The target is the transcriptional coactivator p15 (PC4) C-terminal domain-containing protein.

Target sequence: MAEIKYDIIQRIAVLSQRPRGWERQLNLISWNGGEPKYDIRDWSPDGTRMGKGISLSAEELGVLKGILEEMEEITVPEEPDLPEE

Starting minibinder: MSLKEILDRIVNSPRNRGRRKLAKKVFYRVARYAYSTNGDEEPEEEDGEMSDELIVKAAEPAMRFFRGLKRVLKKL

Folding the sequences together gives this model.
Amino acid sequence: MAEIKYDIIQRIAVLSQRPRGWERQLNLISWNGGEPKYDIRDWSPDGTRMGKGISLSAEELGVLKGILEEMEEITVPEEPDLPEE
Amino acid sequence: MSLKEILDRIVNSPRNRGRRKLAKKVFYRVARYAYSTNGDEEPEEEDGEMSDELIVKAAEPAMRFFRGLKRVLKKL
Repeated sequence: MAEIKYDIIQRIAVLSQRPRGWERQLNLISWNGGEPKYDIRDWSPDGTRMGKGISLSAEELGVLKGILEEMEEITVPEEPDLPEE
Repeated sequence: MSLKEILDRIVNSPRNRGRRKLAKKVFYRVARYAYSTNGDEEPEEEDGEMSDELIVKAAEPAMRFFRGLKRVLKKL
């Protein structure tokens, strides 16, 4: 339970910078030798500590991508003050 | 438009035919995650649907998170 084995199969992207040097990352991770899942999670600056996160199967990620496409059609948000590149 | 209205449009979309429960589950899981990590907030509630109060509070951080995530997913 507190001890979870994992393998980062692919490092996909950094989503945002978090407080105290943490990064929110999207990675493909195999948990306990299981089928790889798309993991969104905060990581410490040196990459040794895991923070809060959420893991999605490939099916769930596909659903999420479709959700995001629908949101773009439904609403054009005002210019938010998001940190962008 | 409220987060509930957006969810209704997404769940009823032809793209999500046959996957409406999953779409709703995924949407709430991600929105709750974005809200719970937005600052020094109380522990998020357990699974299930978000309360109306939580949905209102989560709307802005969830939309910001979704927009950023969409940019990344386009590159996949």

All structures and binding changes here are computed predictions, not laboratory measurements.

## Candidate 1: I10M

In the binder's first helix, Ile10 rests against target Ile67 and Glu70. What does a flexible methionine do there?

Result: Predicted affinity is about the same, so the starting design remains the current lead. Met10 keeps both contacts and also reaches target Met71, to no evident benefit.

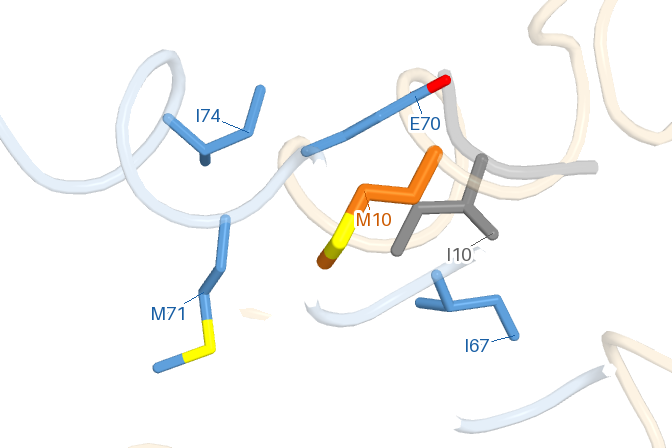
I10M beside target Ile67, Glu70, Met71 and Ile74, with the old side chain gray, the new one orange and target residues blue. Only one of the repeated predictions is pictured each time, with dashes for its possible hydrogen bonds; a bond that most other predictions lack is treated as absent in the text.

## Candidate 2: R15K

The binder's loop residue Arg15 forms a salt bridge with target Glu69 and a hydrogen bond to the Gly66 backbone. Can lysine stand in?

Result: The substitution is predicted to be tolerated, but is not kept. Lys15 only grazes target Glu69 and Glu70, suggesting that arginine's bonds contribute little here.

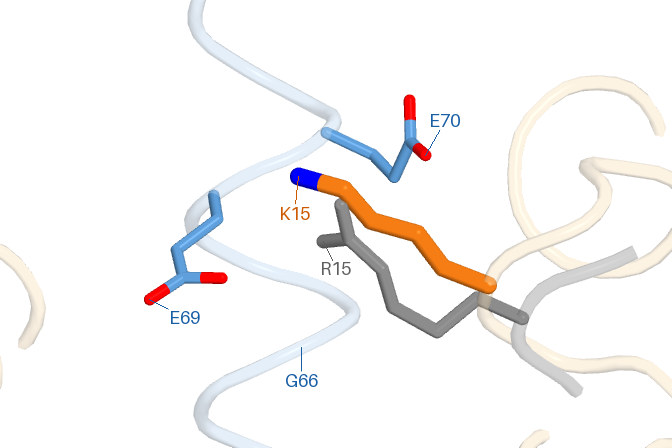
R15K near target Gly66, Glu69 and Glu70.

## Candidate 3: T37D+R64L

Binder Thr37, in the second helix, hydrogen-bonds to target Arg18 and Arg24 and touches Lys52. Binder Arg64, in the third, has no lasting target contact. What if they become aspartate and leucine?

Result: Predicted binding is essentially unchanged, and the current lead stays. Asp37 merely brushes target Arg18, and Leu64 finds no partner. New hydrogen bonds elsewhere, to target Asp42 and Lys52, may offset the losses.

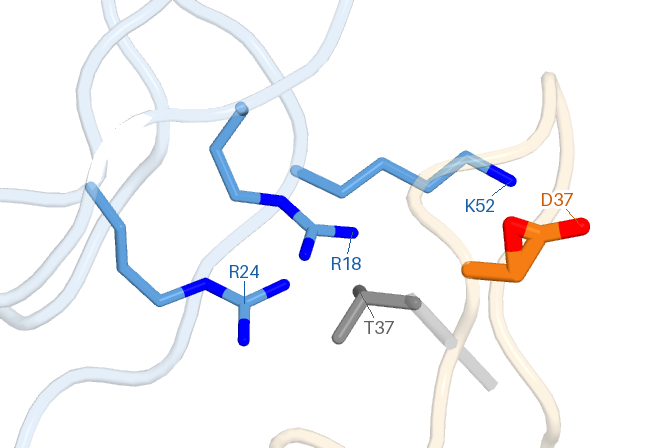
T37D with target Arg18, Arg24 and Lys52.

## Candidate 4: R9Y+L22R

Binder Arg9 lies against target Ile74, while Leu22 in the binder's second helix meets target Glu59 and Val63. How do tyrosine and arginine compare?

Result: The modelled interaction holds steady, and neither substitution is adopted. Tyr9 still touches target Ile74. Arg22 exchanges leucine's packing for a salt bridge with target Glu59, possibly an even trade.

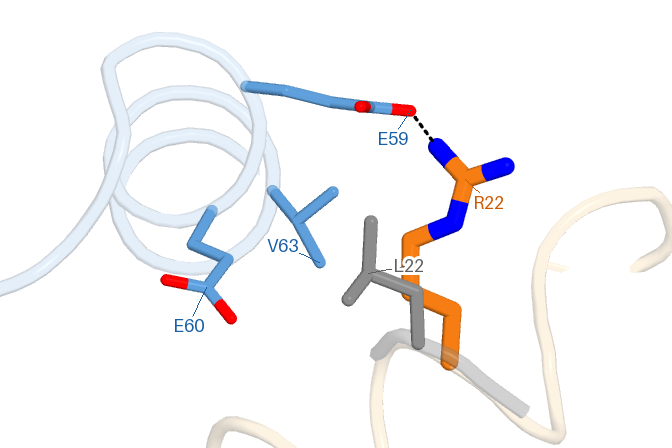
L22R with target Glu59, Glu60 and Val63.

## Candidate 5: A23V

Ala23, in the binder's second helix, scarcely reaches target Val63 and Ile67. What happens with valine?

Result: Predicted affinity is higher, making this the current lead. Val23 settles against both residues, and its extra methyl groups probably fill a gap along this hydrophobic face of the target helix.

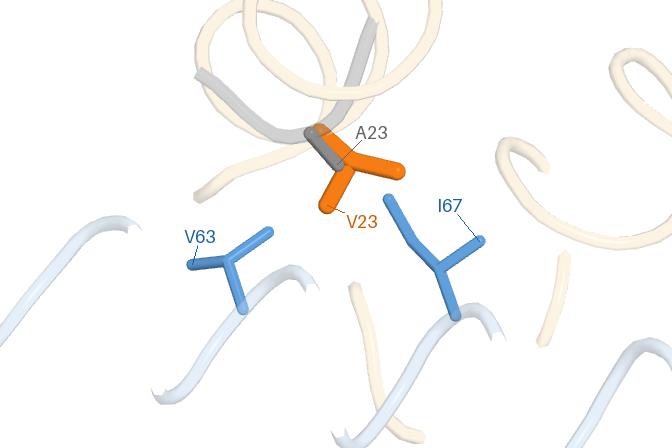
A23V facing target Val63 and Ile67.

## Candidate 6: K70R

Lys70, in the binder's third helix, touches target Leu68 and forms a salt bridge with Glu72. Does it matter if arginine supplies the charge?

Result: Predicted binding hardly moves, so the current lead stands. Arg70 lies along both residues without the salt bridge, and either long side chain seems adequate.

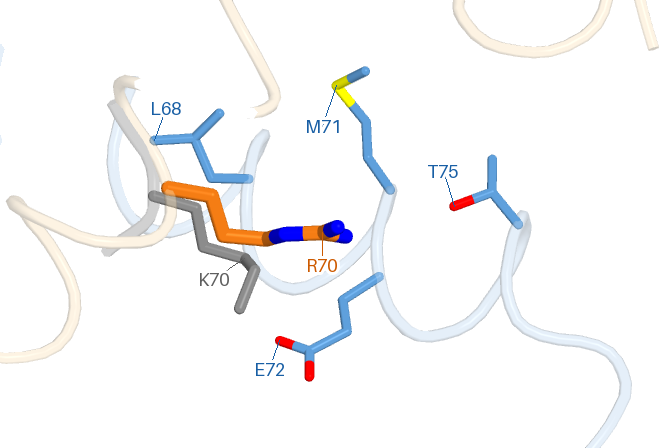
K70R among target Leu68, Met71, Glu72 and Thr75.

## Candidate 7: E42Q

Glu42, in a binder loop, makes glancing contact with target Lys52. What does removing its charge do?

Result: The substitution is predicted to be tolerated and is left behind. Gln42 has no persistent target contact, and there was probably little to lose.

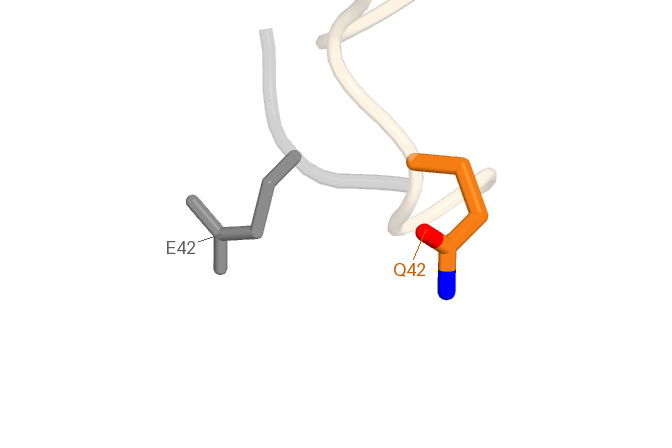
E42Q, with the old binder laid onto the new pose and no target residue close enough to draw.

## Candidate 8: S36V+G68I+K70R

Binder Ser36 skims target Lys52, binder Gly68 has no stable partner, and binder Lys70 meets target Leu68 and Glu72. What comes of valine, isoleucine and arginine together?

Result: The combination is predicted to boost binding and becomes the current lead. Val36 rests on target Lys52, Ile68 reaches from the third helix to Leu15 on a target strand, and Arg70 keeps lysine's neighbors. K70R alone was neutral, so the added hydrophobic contacts are the likelier cause, though neither is isolated.

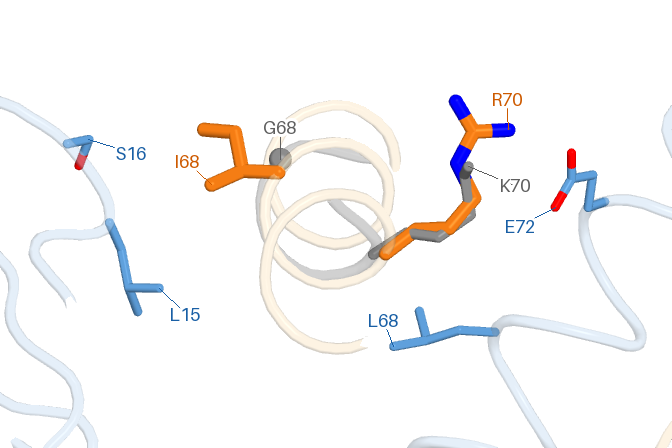
K70R and G68I with target Leu15, Ser16, Leu68 and Glu72.

## Candidate 9: L76Q

The binder's last residue, Leu76, leans on target Ile12. Can polar glutamine take its place?

Result: Predicted affinity is similar, leaving the current lead in place. Gln76 still contacts target Ile12, so reach may matter more here than a fully hydrophobic side chain.

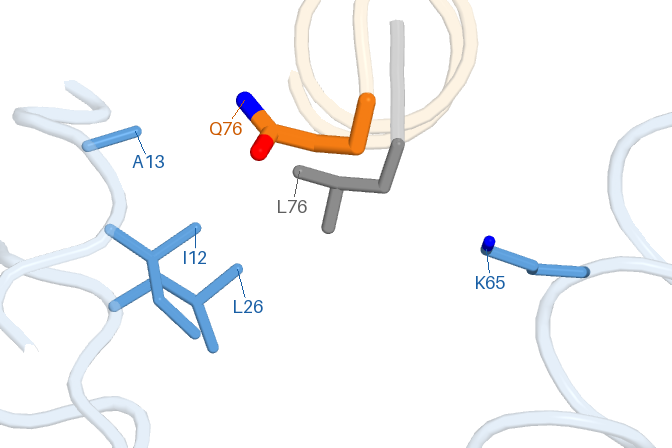
L76Q near target Ile12, Ala13, Leu26 and Lys65.

## Candidate 10: V26K+I68L

Val26, in the binder's second helix, nestles among target Glu60, Val63, Leu64 and Ile67, while binder Ile68 touches target Leu15. How do lysine and leucine fare?

Result: Predicted binding is far weaker, and the pair is dropped. Lys26 gains a salt bridge with target Glu60 and touches Leu56, but loses Val63, Leu64 and Ile67. Binder Leu68 hardly reaches target Leu15. A charge in a hydrophobic patch is a plausible cause, although either substitution could contribute.

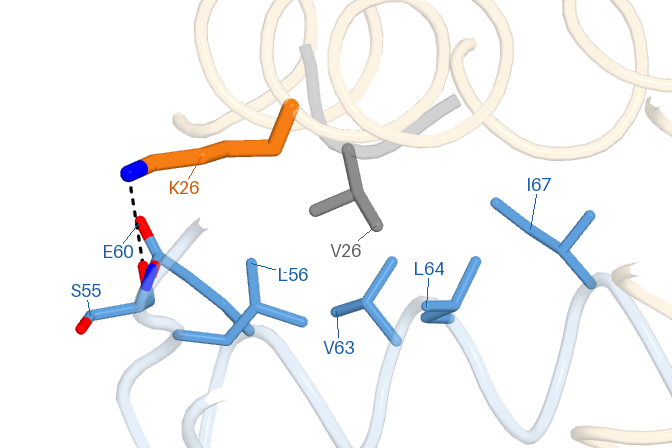
V26K among target Leu56, Glu60, Val63, Leu64 and Ile67.

## Candidate 11: Y33L+R70Y

Binder Tyr33 spans target strand residues Arg24, Ile40 and Lys52 through Ile54, hydrogen-bonding to Arg24 and the Lys52 backbone. Binder Arg70 touches target Leu68 and Glu72. What if they become leucine and tyrosine?

Result: The modelled interaction gets weaker, so neither is kept. Leu33 retains much of the packing but loses the bond to target Lys52. Tyr70 adds contact with target Glu69, yet removes a positive charge from an acidic neighborhood. Either loss might be responsible.

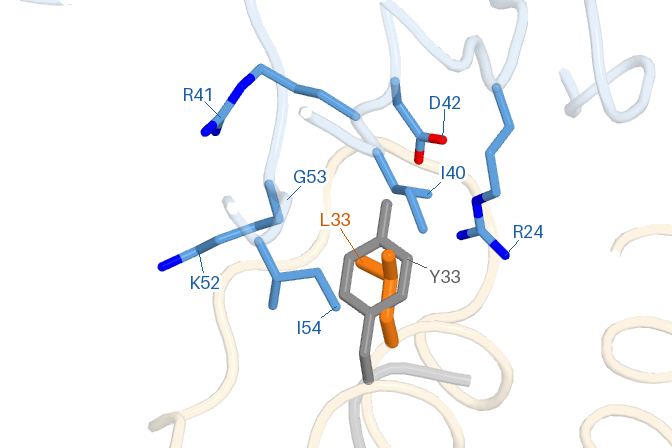
Y33L against target Arg24, Ile40, Lys52, Gly53 and Ile54.

## Candidate 12: N38E

Asn38, in the binder's second helix, just brushes target Arg18. What does a negative charge do here?

Result: Predicted affinity stays level, and the current lead is unchanged. Glu38 forms no lasting target contact, a reminder that a nearby opposite charge does not guarantee a salt bridge.

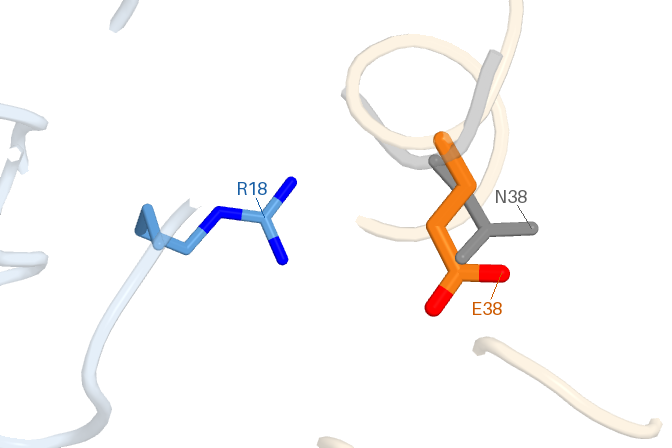
N38E near target Arg18.

## Candidate 13: M1V+R9E+F66I

Binder Met1 and Arg9 both touch target Ile74, and Phe66 in the binder's third helix sits against target Leu68 and Met71. What follows from valine, glutamate and isoleucine?

Result: The set is predicted to be severely damaging and is discarded. Val1 loses its target contact, while Glu9 and Ile66 keep their partners. Shorter reach, a negative charge near an acidic helix and the missing aromatic ring could all matter, but their effects are not separated here.

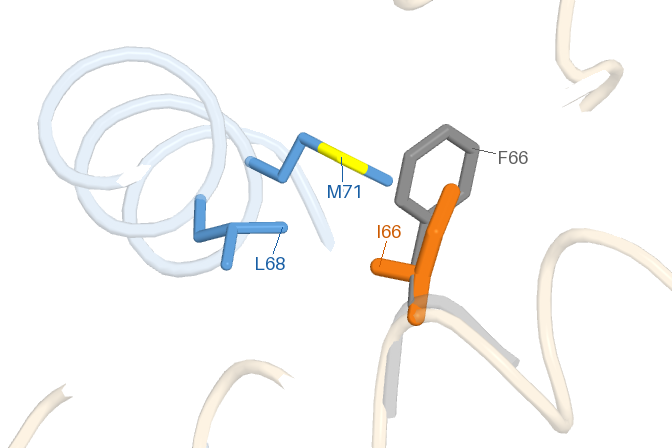
F66I beside target Leu68 and Met71.

## Candidate 14: V23A

In the current lead, Val23 contacts target Ile67. What happens on returning to alanine?

Result: Predicted affinity is lower, so valine stays. Ala23 only grazes target Val63 and Ile67, which supports the idea that valine fills a gap.

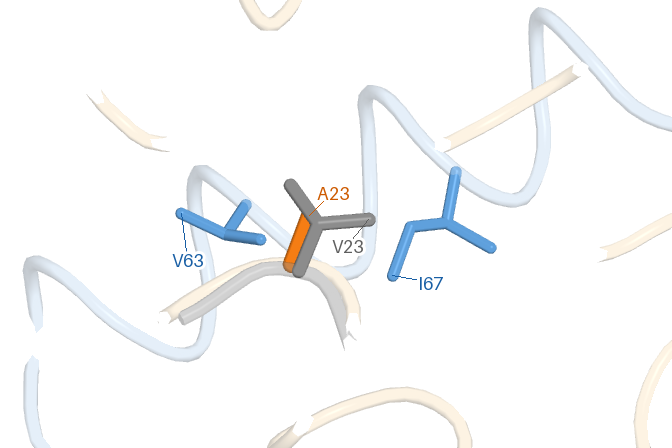
V23A opposite target Val63 and Ile67.

## Candidate 15: L76A

Binder Leu76 still rests on target Ile12. Is alanine enough at the end of the chain?

Result: The substitution is predicted to diminish binding and is set aside. Ala76 loses the contact that leucine and glutamine both make, probably because it is too short.

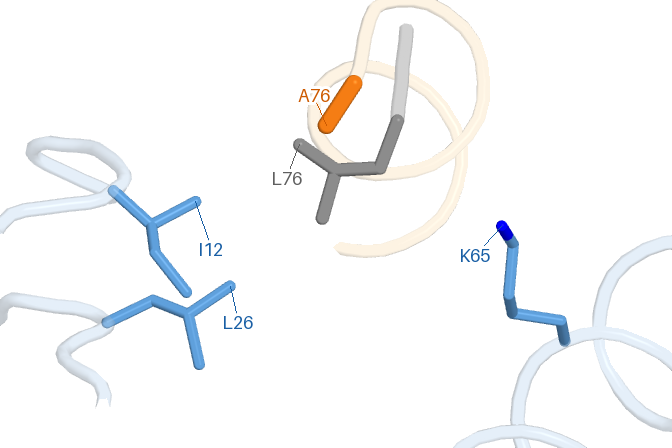
L76A near target Ile12, Leu26 and Lys65.

## Candidate 16: M1I

At the binder's other end, Met1 lies against target Ile74. Can branched isoleucine do the same job?

Result: Predicted binding is weaker, and methionine remains. Ile1 only skims target Ile74 and Thr75. Valine also lost this contact, so a long, flexible side chain seems to fit best.

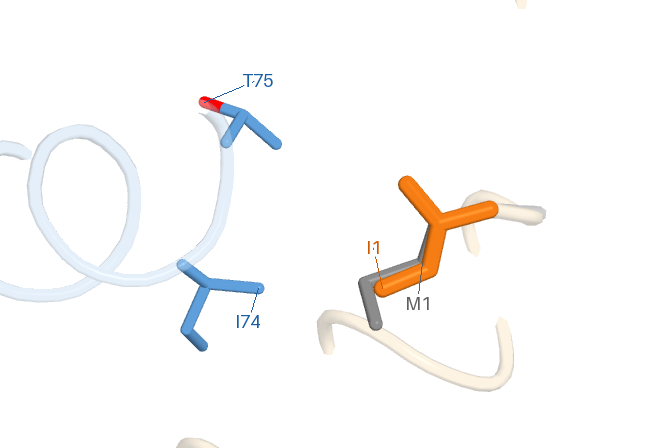
M1I beside target Ile74 and Thr75.

## Candidate 17: L69Y

Leu69, in the binder's third helix, bridges Leu15 on a target strand and Leu68 on the target helix. How does tyrosine suit that space?

Result: The modelled interaction gets much weaker, so leucine is retained. Tyr69 keeps target Leu15 but loses Leu68. Its bulky, polar-tipped ring probably fits poorly between these hydrophobic residues.

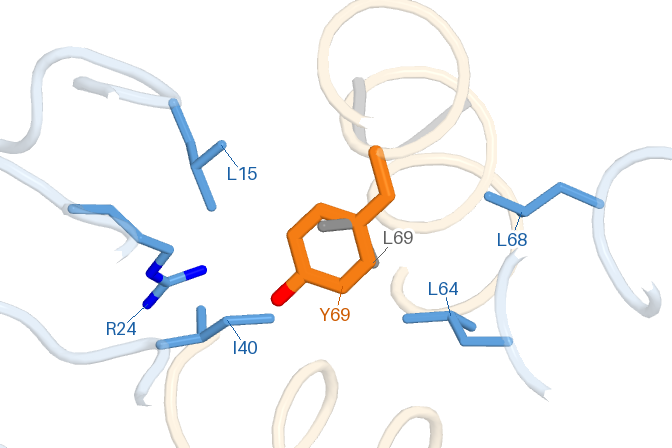
L69Y among target Leu15, Arg24, Ile40, Leu64 and Leu68.

## Candidate 18: D40G+L76Q

Asp40, in a binder loop, has no regular target partner, while binder Leu76 touches target Ile12. What do glycine and glutamine do together?

Result: The pair is predicted to be advantageous and gives the new current lead. Gln76 keeps target Ile12, and Gly40 makes no lasting contact. L76Q alone was neutral, which points to D40G or the combination, but the contacts do not explain the gain.

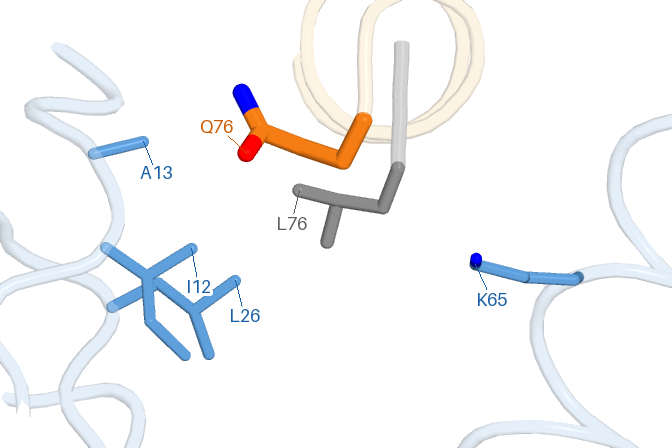
L76Q with target Ile12, Ala13, Leu26 and Lys65.

## Candidate 19: V23A+R29K

In the binder's second helix, Val23 meets target Val63 and Ile67, and binder Arg29 hydrogen-bonds to the backbone of target Ser55. What is the effect of alanine and lysine?

Result: Predicted affinity is lower, and the current lead holds. Lys29 preserves the hydrogen bond and adds contact with target Ile54, while Ala23 hardly reaches its neighbors. V23A was unfavorable alone, making it the likelier cause.

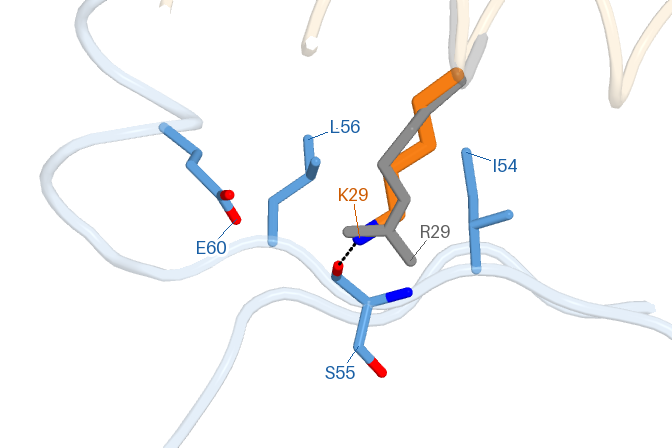
R29K alongside target Ile54, Ser55, Leu56 and Glu60.

The best design overall is candidate 18, which carries A23V+S36V+D40G+G68I+K70R+L76Q. Its predicted binding is far stronger than the starting design's, and its interface is modelled with confidence.

Final sequence: MSLKEILDRIVNSPRNRGRRKLVKKVFYRVARYAYVTNGGEEPEEEDGEMSDELIVKAAEPAMRFFRILRRVLKKQ

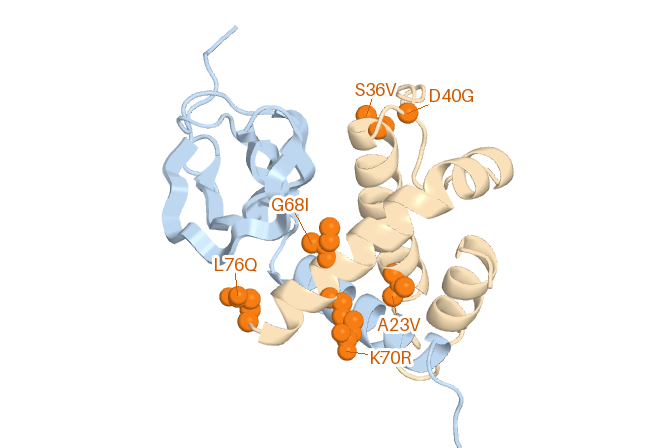
The final complex, with the target pale blue, the binder pale orange and side chains that differ from the start as orange spheres.

The predictions favor a binder that covers the target helix's hydrophobic face, from Val63 to Ile74, with closely fitting side chains. On the binder, that means valine at 23 and leucine at 69, plus a long methionine at 1. Binder Val26 and Phe66 also look worth keeping, though they were only changed alongside other residues.

Against the target's strands, the favored binder places Tyr33, which combines broad packing with hydrogen bonds, and the jointly introduced hydrophobic residues Val36 and Ile68. Binder position 76 needs enough length to reach target Ile12, which leucine or glutamine provides. Near the target's glutamates, either lysine or arginine serves at binder positions 15 and 70.

The predictions argue against alanine at binder positions 23 or 76, isoleucine at 1, tyrosine at 69 and probably a charge at 26. New salt bridges gained at the expense of hydrophobic packing bring no predicted advantage in these candidates.